Sequential substitutions in a nanobody modelled against NADH dehydrogenase [ubiquinone] 1 alpha subcomplex subunit 2

The target is NADH dehydrogenase [ubiquinone] 1 alpha subcomplex subunit 2 from Obtectomera, a subunit of mitochondrial complex I. The site considered here poses a mixed chemical problem. A nonpolar strip, formed by one face of a helix and a neighbouring strand, offers a place to bury greasy side chains, but it is bordered by basic residues, by neutral amides and by an acid. A binder must therefore cover the strip without leaving its own charges badly placed at the edges. The structures are computed, and so is every verdict on binding, which rests on a predicted interface score and not on a measurement.

Target sequence: MSVRLGGALKELRIHLCQTSKQSAGVREFIQKNYVNIKKENPNFPILIRECSGIQPRVWARYDKGVESSTPLTNLGANDVLSAIKQLIK

Starting nanobody sequence: QVQLVESGGGLVQAGGSLKVSCAASGRTISDYSMAWFRQAPGKEREFVSGINYLGRTDYADSVKGRFTISRDNTKNTVSLQMDSLKPEDTAVYYCAARRRFIVPFLFPDEVQYWGQGTQVTVSS

In silico complex, binder last:
Amino acid sequence: MSVRLGGALKELRIHLCQTSKQSAGVREFIQKNYVNIKKENPNFPILIRECSGIQPRVWARYDKGVESSTPLTNLGANDVLSAIKQLIK
Amino acid sequence: QVQLVESGGGLVQAGGSLKVSCAASGRTISDYSMAWFRQAPGKEREFVSGINYLGRTDYADSVKGRFTISRDNTKNTVSLQMDSLKPEDTAVYYCAARRRFIVPFLFPDEVQYWGQGTQVTVSS
């Protein structure tokens, strides 16, 4: 799976719970896609933090410190991918 | 601090087997994802195999079916059983650790602690 990162997008941060069902889709997304995305974008910062009890969310940082985020709570892995693709546009 | 010490390297003929081990000290490895990397002369350090805190494993394509990673949290060790060795497996093998992560593959920039390495030489 190919996801191209860069340009105006400067950083992605993903927060998730390591065990909750609310983060199950985010965990599945990471398990399936993280290595390929990192290989395709080796110089792009992707920061993943696992915290107990947190609701999952992805943050995008753009030029001039502008940030956007999207909740990932209860999304399936394909919907997580779609949400991330919308932030990178 | 985690300190990692590899052992078990040596000279072996092609087709042979060798087991390398990594003893960790300072902290229990139960909270860590562990991996083996290797570096041949003139080449970059490359991922060989990983095992995360849940026991999930990954292997480089070049070693799949020949190498087996295992961990023993009670002994605070991680091991790599290497079967059907080839001359291209000749390298210094490094034990690596990072804070636990659900993906068993590690990139070098994700590694928090490296061992000193153990030489594995496979003669033809």
């Amino acid at each position: 799976m190919s996801v191209r990162l860069g340009g105006a997008l400067k950083e992605l941060r993903i927060h998730l719970c390591q065990t909750s069902k609310q983060s199950a889709g985010v965990r599945e997304f990471i398990q399936k896609n993280y290595v390929n995305i990192k290989k395709e974008n080796p110089n792009f910062p992707i920061l993943i933090r696992e915290c107990s009890g947190i609701q999952p969310r992805v943050w995008a940082r753009y030029d001039k410190g502008v940030e956007s985020s999207t909740p990932l709570t209860n999304l399936g892995a394909n919907d997580v991918l779609s949400a991330i693709k919308q932030l990178i546009k | 601090q985690v300190q990692l010490v590899e052992s078990g390297g040596g000279l072996v003929q092609a087709g042979g087997s060798l087991k390398v081990s990594c003893a960790a000290s300072g902290r229990t490895i139960s909270d860590y994802s562990m991996a083996w990397f290797r570096q041949a002369p003139g080449k970059e350090r490359e991922f060989v195999s990983g095992i995360n805190y849940l026991g999930r494993t990954d292997y480089a394509d070049s070693v799949k079916g020949r190498f087996t990673i295992s961990r023993d949290n009670t002994k605070n060790t991680v091991s790599l059983q290497m079967d059907s060795l080839k001359p291209e497996d000749t390298a210094v093998y490094y034990c690596a650790a990072r804070r636990r992560f659900i993906v068993p593959f590690l990139f070098p920039d994700e590694v928090q602690y490296w061992g000193q390495g153990t030489q594995v030489t496979v003669s033809s």

On the target, I30, Y34, V35 and I48 make up the nonpolar strip. R27, K38 and K39 supply positive charge, E50 negative charge, and Q18, T19 and Q31 polar surface. The starting nanobody meets this site mainly through CDR3. Its F101, I102, V103, F105 and F107 cover the strip and its borders, D109 forms a salt bridge with K38, and E110 hydrogen-bonds to Y34. This design is the first template. Each step below is compared with the template current at that point, which is replaced only when a variant is predicted to be better.

Step 1 combines Y53Q+F101H+F105L. In the template, Y53 in CDR2 only grazes Q18 and E50, F101 lies against I30, Y34 and I48, and F105 covers V35. Versus the template, the triple variant is probably the weaker binder, and the template stands. H101 keeps I48 and hydrogen-bonds to its backbone but loses I30 and Y34, while Q53 and L105 make no steady contact. A likely reason is that the smaller, more polar histidine covers the nonpolar strip less well than phenylalanine does.

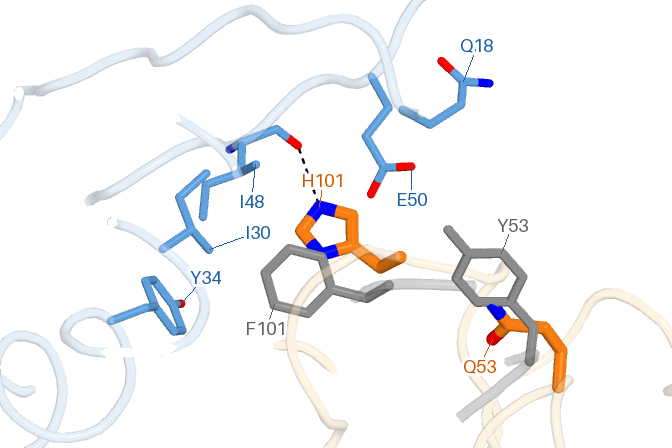
Close-up of F101H and Y53Q near target residues Q18, I30, Y34, I48 and E50, with old side chains gray, new ones orange and the target's blue. Only one of the repeated predictions is pictured each time, with dashes for its possible hydrogen bonds; some don't hold up in repeat predictions, and the text doesn't count them.

Step 2 combines L54R+T57I+F105L. L54 and T57, both in CDR2, have no steady contact with the target, and F105 covers V35. In this model, the combination appears to leave the binder far worse at binding the target, so the template is unchanged. The variant's complex is not predicted with confidence, so its contacts cannot be read. Leucine lacks the aromatic ring that F105 places on V35, but that alone hardly explains so large a drop.

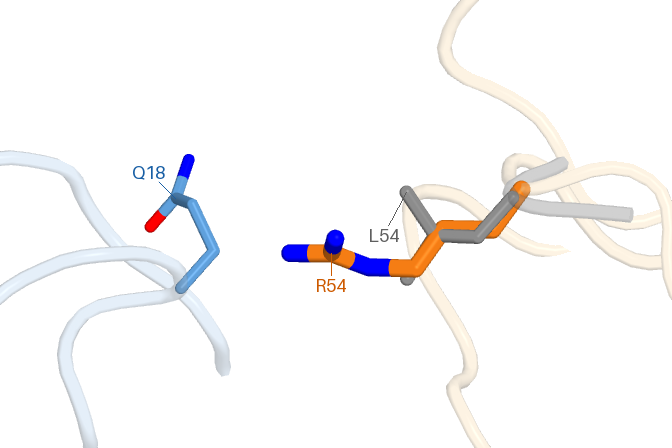
Close-up of L54R beside target residue Q18.

Step 3 combines R56N+R100L+E110D. R56 in CDR2 brushes Q31, R100 in CDR3 brushes Q18 and E50, and E110 both touches and hydrogen-bonds to Y34. The R56N+R100L+E110D form of the binder is predicted to grip the target far more tightly, and it becomes the template. L100 now rests on E50, D110 keeps both interactions with Y34, N56 still only brushes Q31, and the unchanged R98 gains a hydrogen bond to the backbone of I48. Removing two positive charges from a binder that faces a largely basic helix may help, though the three substitutions are not separated here.

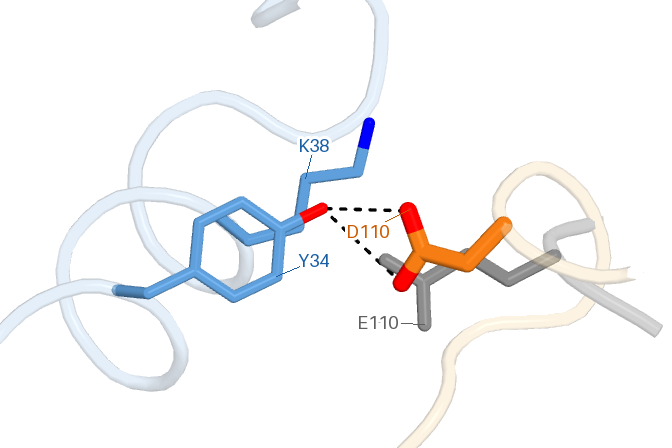
Close-up of E110D with target residues Y34 and K38.

Step 4 combines Y53L+F101Y+V103P. In the new template, Y53 lies firmly against Q18 and E50 and hydrogen-bonds to E50, F101 covers Y34 and I48, and V103 covers I30 and Y34. The predicted interface score for this variant is likely much worse than that of the template, which is retained. No reliable set of contacts emerges for the variant. Leucine cannot form the hydrogen bond that Y53 makes to E50, which may be part of the cost.

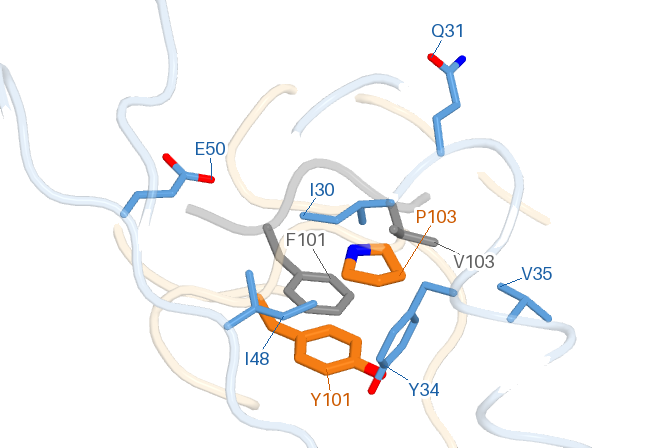
Close-up of V103P and F101Y near target residues I30, Q31, Y34, V35, I48 and E50.

Step 5 combines Y53P+F101L+I102V+F107Y. Y53 and F101 have the contacts just described. I102 touches R27 and Q31 and hydrogen-bonds to E50 through its own backbone, and F107 spans Y34, V35, K38 and K39. The quadruple variant is predicted to bind the target far more loosely, and the template stays. Its modelled pose is too uncertain to interpret. F101L and I102V both shrink nonpolar side chains, so lost coverage of the strip is a plausible contributor.

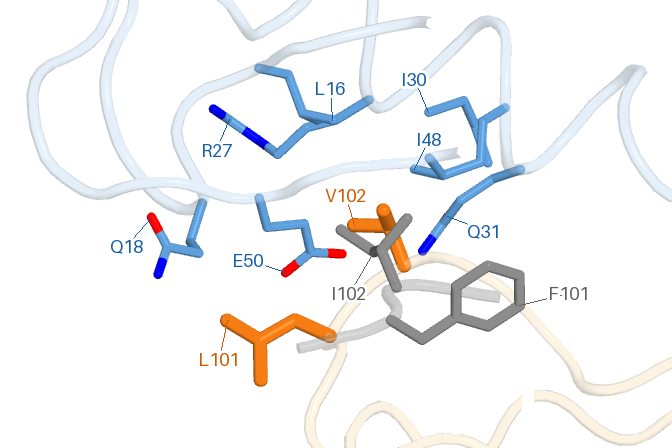
Close-up of I102V and F101L near target residues L16, Q18, R27, I30, Q31, I48 and E50.

Step 6 combines L54R+D58E+F105R. L54 and D58, both in CDR2, have no steady contact, and F105 covers V35. Versus the template, this variant is probably an equally good binder, and the template is kept. R54 gains a hydrogen bond to the backbone of Q18 but sits near R27, a like charge. R105 still covers V35, E58 touches nothing, and I102 loses R27. The new hydrogen bond and the charge repulsion may roughly offset each other.

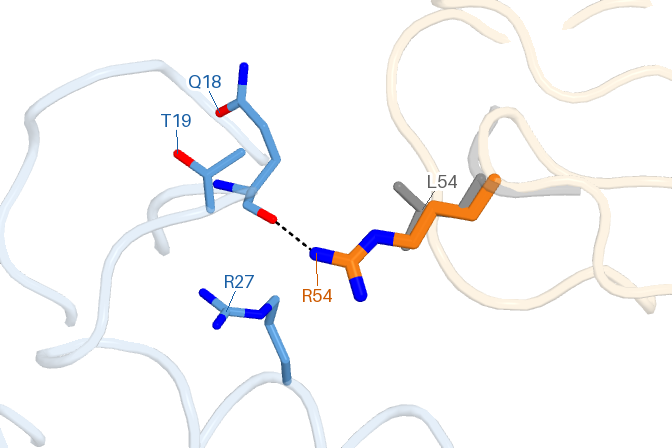
Close-up of L54R near target residues Q18, T19 and R27.

Step 7 combines N56T+L100R+I102F+D110E. N56 brushes Q31, L100 rests on E50, I102 touches R27 and Q31 with its backbone bonded to E50, and D110 holds Y34. In this model, the variant appears to leave the binder far worse at binding the target, and the template remains. F102 actually reaches more of the target, adding I30 and E50, and E110 keeps its hold on Y34. However, R100 only brushes E50 and its surroundings, R98 loses its bond to I48, and V103 loses I30 and Y34. The bulkier phenylalanine may displace its neighbours.

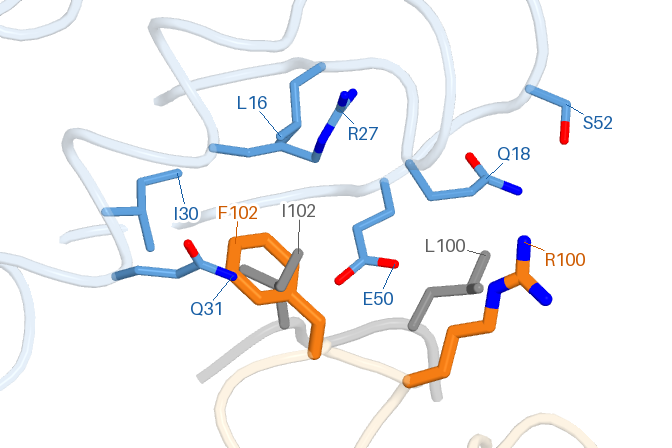
Close-up of I102F and L100R near target residues L16, Q18, R27, I30, Q31, E50 and S52.

Step 8 combines L100Y+F101Y+F107L. L100 rests on E50, F101 on Y34 and I48, and F107 on Y34, V35, K38 and K39. The L100Y+F101Y+F107L form is predicted to grip the target far less tightly, so the template is not replaced. The model gives no dependable view of the new contacts. One possible cause is the loss of the F107 ring, which spans both nonpolar and basic residues.

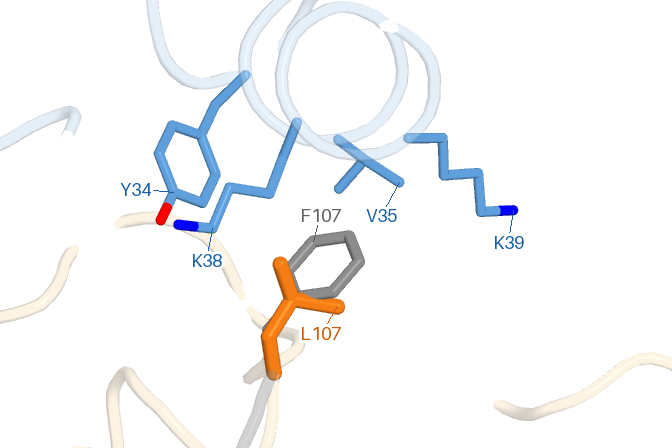
Close-up of F107L, laid onto the earlier design's pose, near target residues Y34, V35, K38 and K39.

Step 9 combines R98M+F101I+F107Q. R98 hydrogen-bonds to the backbone of I48, while F101 and F107 cover the areas given in step 8. The computed interface score for this variant is likely much worse than that of the template, which carries on. Again the pose is unresolved. Methionine cannot supply the hydrogen bond that R98 makes, and two aromatic rings are lost at once, so the separate effects cannot be told apart.

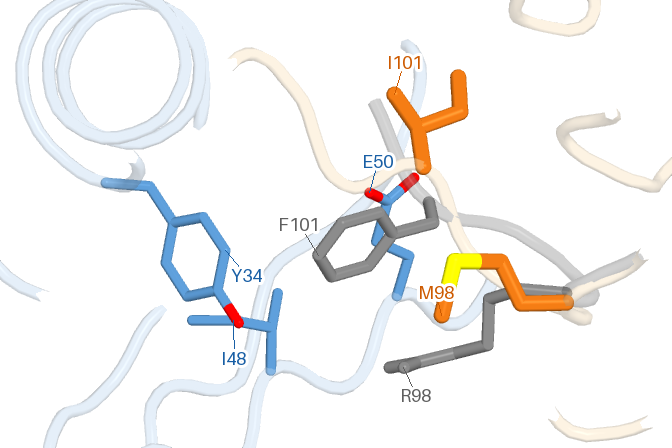
Close-up of F101I and R98M, laid onto the earlier design's pose, near target residues Y34, I48 and E50.

Step 10 combines Y53R+R98K+F101R. Y53 holds Q18 and E50, R98 the backbone of I48, and F101 the side chains of Y34 and I48. This variant is predicted to bind the target far more loosely, and the template persists. Its contacts are not confidently modelled. Arginine at 53 might be expected to suit the acidic E50, so the likelier problem is F101R, which directs a charge at nonpolar surface.

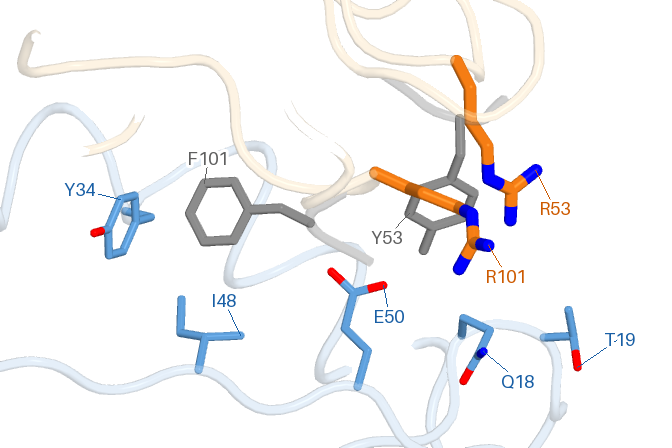
Close-up of F101R and Y53R near target residues Q18, T19, Y34, I48 and E50.

Step 11 combines Y53V+L100Y+F101Y. The template residues touch Q18 and E50 (Y53), E50 (L100), and Y34 and I48 (F101). Versus the template, the variant is probably a far weaker binder, and nothing is carried forward. The predicted complex is too indefinite for contacts to be assigned. Valine removes both the ring and the hydroxyl of Y53, and with them the hydrogen bond to E50, which is a reasonable suspect.

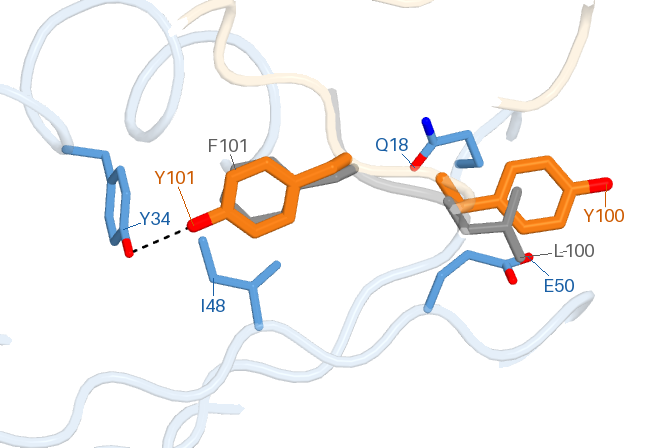
Close-up of F101Y and L100Y near target residues Q18, Y34, I48 and E50.

Step 12 combines F101R+V103T+D110N. F101 covers Y34 and I48, V103 covers I30 and Y34, and D110 touches and hydrogen-bonds to Y34. In this model, the variant appears to leave the binder far worse at binding the target, and the template holds. No trustworthy contacts are available. Two nonpolar side chains facing the strip become charged or polar, which probably disfavors burial there.

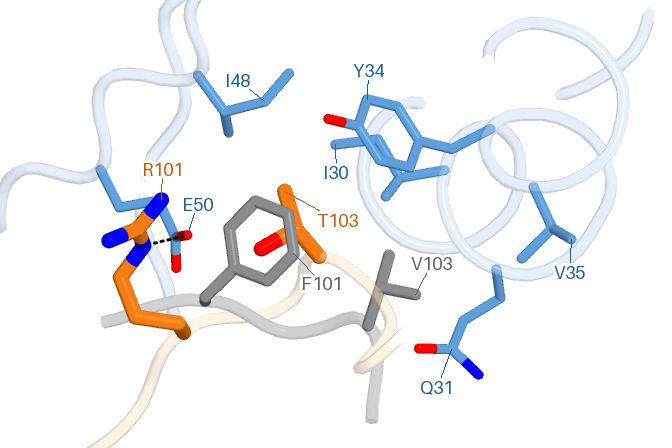
Close-up of V103T and F101R near target residues I30, Q31, Y34, V35, I48 and E50.

Step 13 combines F105R+F107W+D109G. F105 covers V35, F107 spans Y34, V35, K38 and K39, and D109 forms a salt bridge with K38. The F105R+F107W+D109G form is predicted to grip the target far less tightly, and the template stays in place. The pose is not settled. Because F105R was tolerated in the company of step 6, suspicion falls on the other two substitutions. Glycine has no charge with which to answer K38.

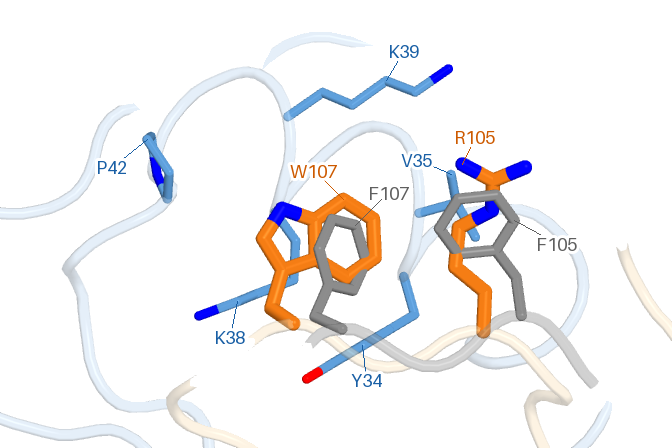
Close-up of F107W and F105R near target residues Y34, V35, K38, K39 and P42.

Step 14 combines R99D+V103I+D110E. R99 has no steady contact, V103 covers I30 and Y34, and D110 holds Y34. The predicted interface score for this variant is likely much worse than that of the template, which is kept. D99 also touches nothing, and E110 retains both interactions with Y34. I103 trades Y34 for Q31, F101 gains I30, and F105 loses V35. These modest shifts do not explain the size of the drop.

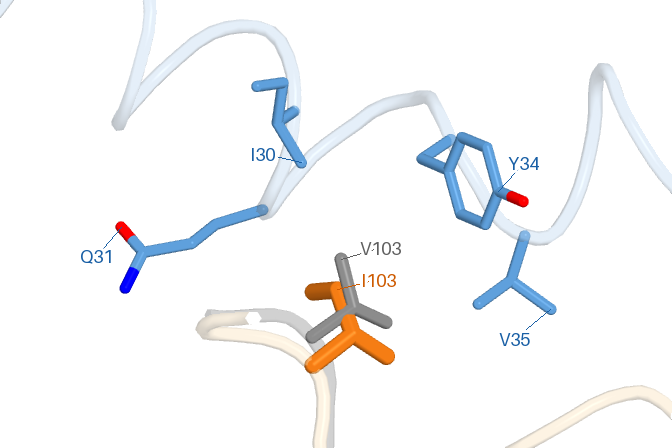
Close-up of V103I near target residues I30, Q31, Y34 and V35.

Step 15 combines R98K+F105Y+D109P+D110E. R98 bonds to the backbone of I48, F105 covers V35, D109 pairs with K38, and D110 holds Y34. The variant is predicted to bind the target far more loosely, and the template is unchanged. Y105 still covers V35 and E110 still holds Y34, but K98 and P109 make no steady contact. I102 also loses Q31, and V103 loses I30. The missing salt bridge, which uncharged proline cannot form, is a likely part of the loss.

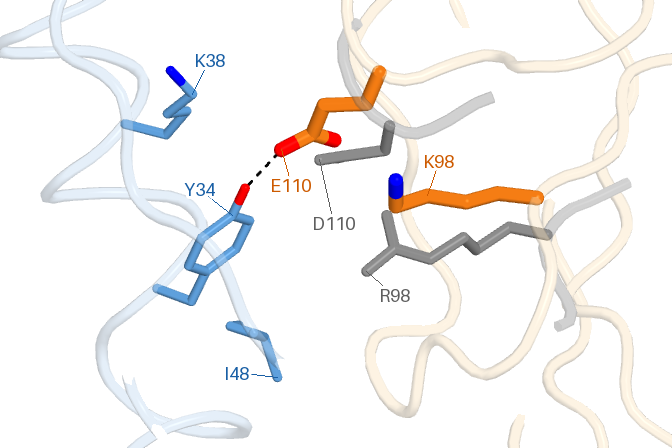
Close-up of D110E and R98K near target residues Y34, K38 and I48.

Step 16 combines L54R+D58E+V103A+F105R. L54 and D58 have no steady contact, V103 covers I30 and Y34, and F105 covers V35. Versus the template, this variant is probably the stronger binder, and it becomes the new template. R54 again bonds to the backbone of Q18 near R27, R105 covers V35, and A103 keeps Y34 but gives up I30. The unchanged P104 now reaches Q31 and V35. Step 6 made the same changes without V103A and was predicted to be no better, so the gain appears to depend on V103A. The smaller alanine may make room for P104 to settle.

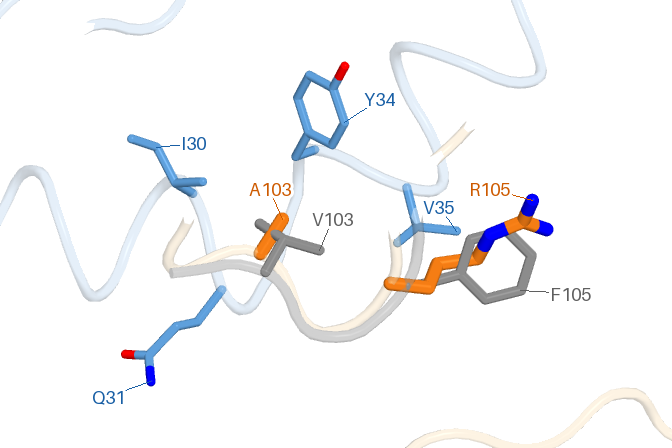
Close-up of V103A and F105R near target residues I30, Q31, Y34 and V35.

The step 16 variant is the best design overall, with a predicted interface far better than that of the starting nanobody. It carries L54R, R56N, D58E, R100L, V103A, F105R and E110D.

Best design sequence: QVQLVESGGGLVQAGGSLKVSCAASGRTISDYSMAWFRQAPGKEREFVSGINYRGNTEYADSVKGRFTISRDNTKNTVSLQMDSLKPEDTAVYYCAARRLFIAPRLFPDDVQYWGQGTQVTVSS

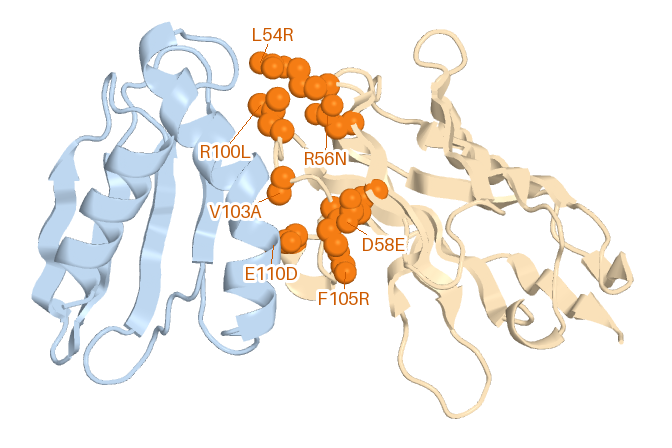
The whole final complex, with the target pale blue, the binder pale orange and the side chains that differ from the start shown as orange spheres.

Taken together, the predictions favor a binder that covers the strip with aromatic side chains and reserves its polar groups for the edges. At 101, phenylalanine against Y34 and I48 is never bettered: histidine, tyrosine, leucine, isoleucine and arginine all appear only in losing combinations. The same holds for F107, which spans Y34, V35, K38 and K39, against tyrosine, leucine, glutamine and tryptophan. Y53 is best kept for its contact with Q18 and its hydrogen bond to E50, and R98 for its bond to the backbone of I48. I102 is also best left alone, since neither a smaller nor a larger side chain appears in a successful variant.

At the basic edge, an acid at 109 suits K38, and its loss coincides with poor predictions. At 110, aspartate is favored, but glutamate makes the same modelled contacts with Y34, so the contacts give no reason for the preference. Leucine at 100, beside E50, appears preferable to arginine or tyrosine. Small alanine at 103 is the best-supported single change, whereas proline, threonine and isoleucine there accompany large losses. Positions 54 and 105 accept arginine in the right company, although R54 lies uncomfortably near R27.

The main things to avoid are charge or added polarity against I48 and Y34, extra bulk at 102 or 103, and loss of the acid facing K38. Most of these lessons come from substitutions made together, so they are best treated as leanings to be tested one position at a time.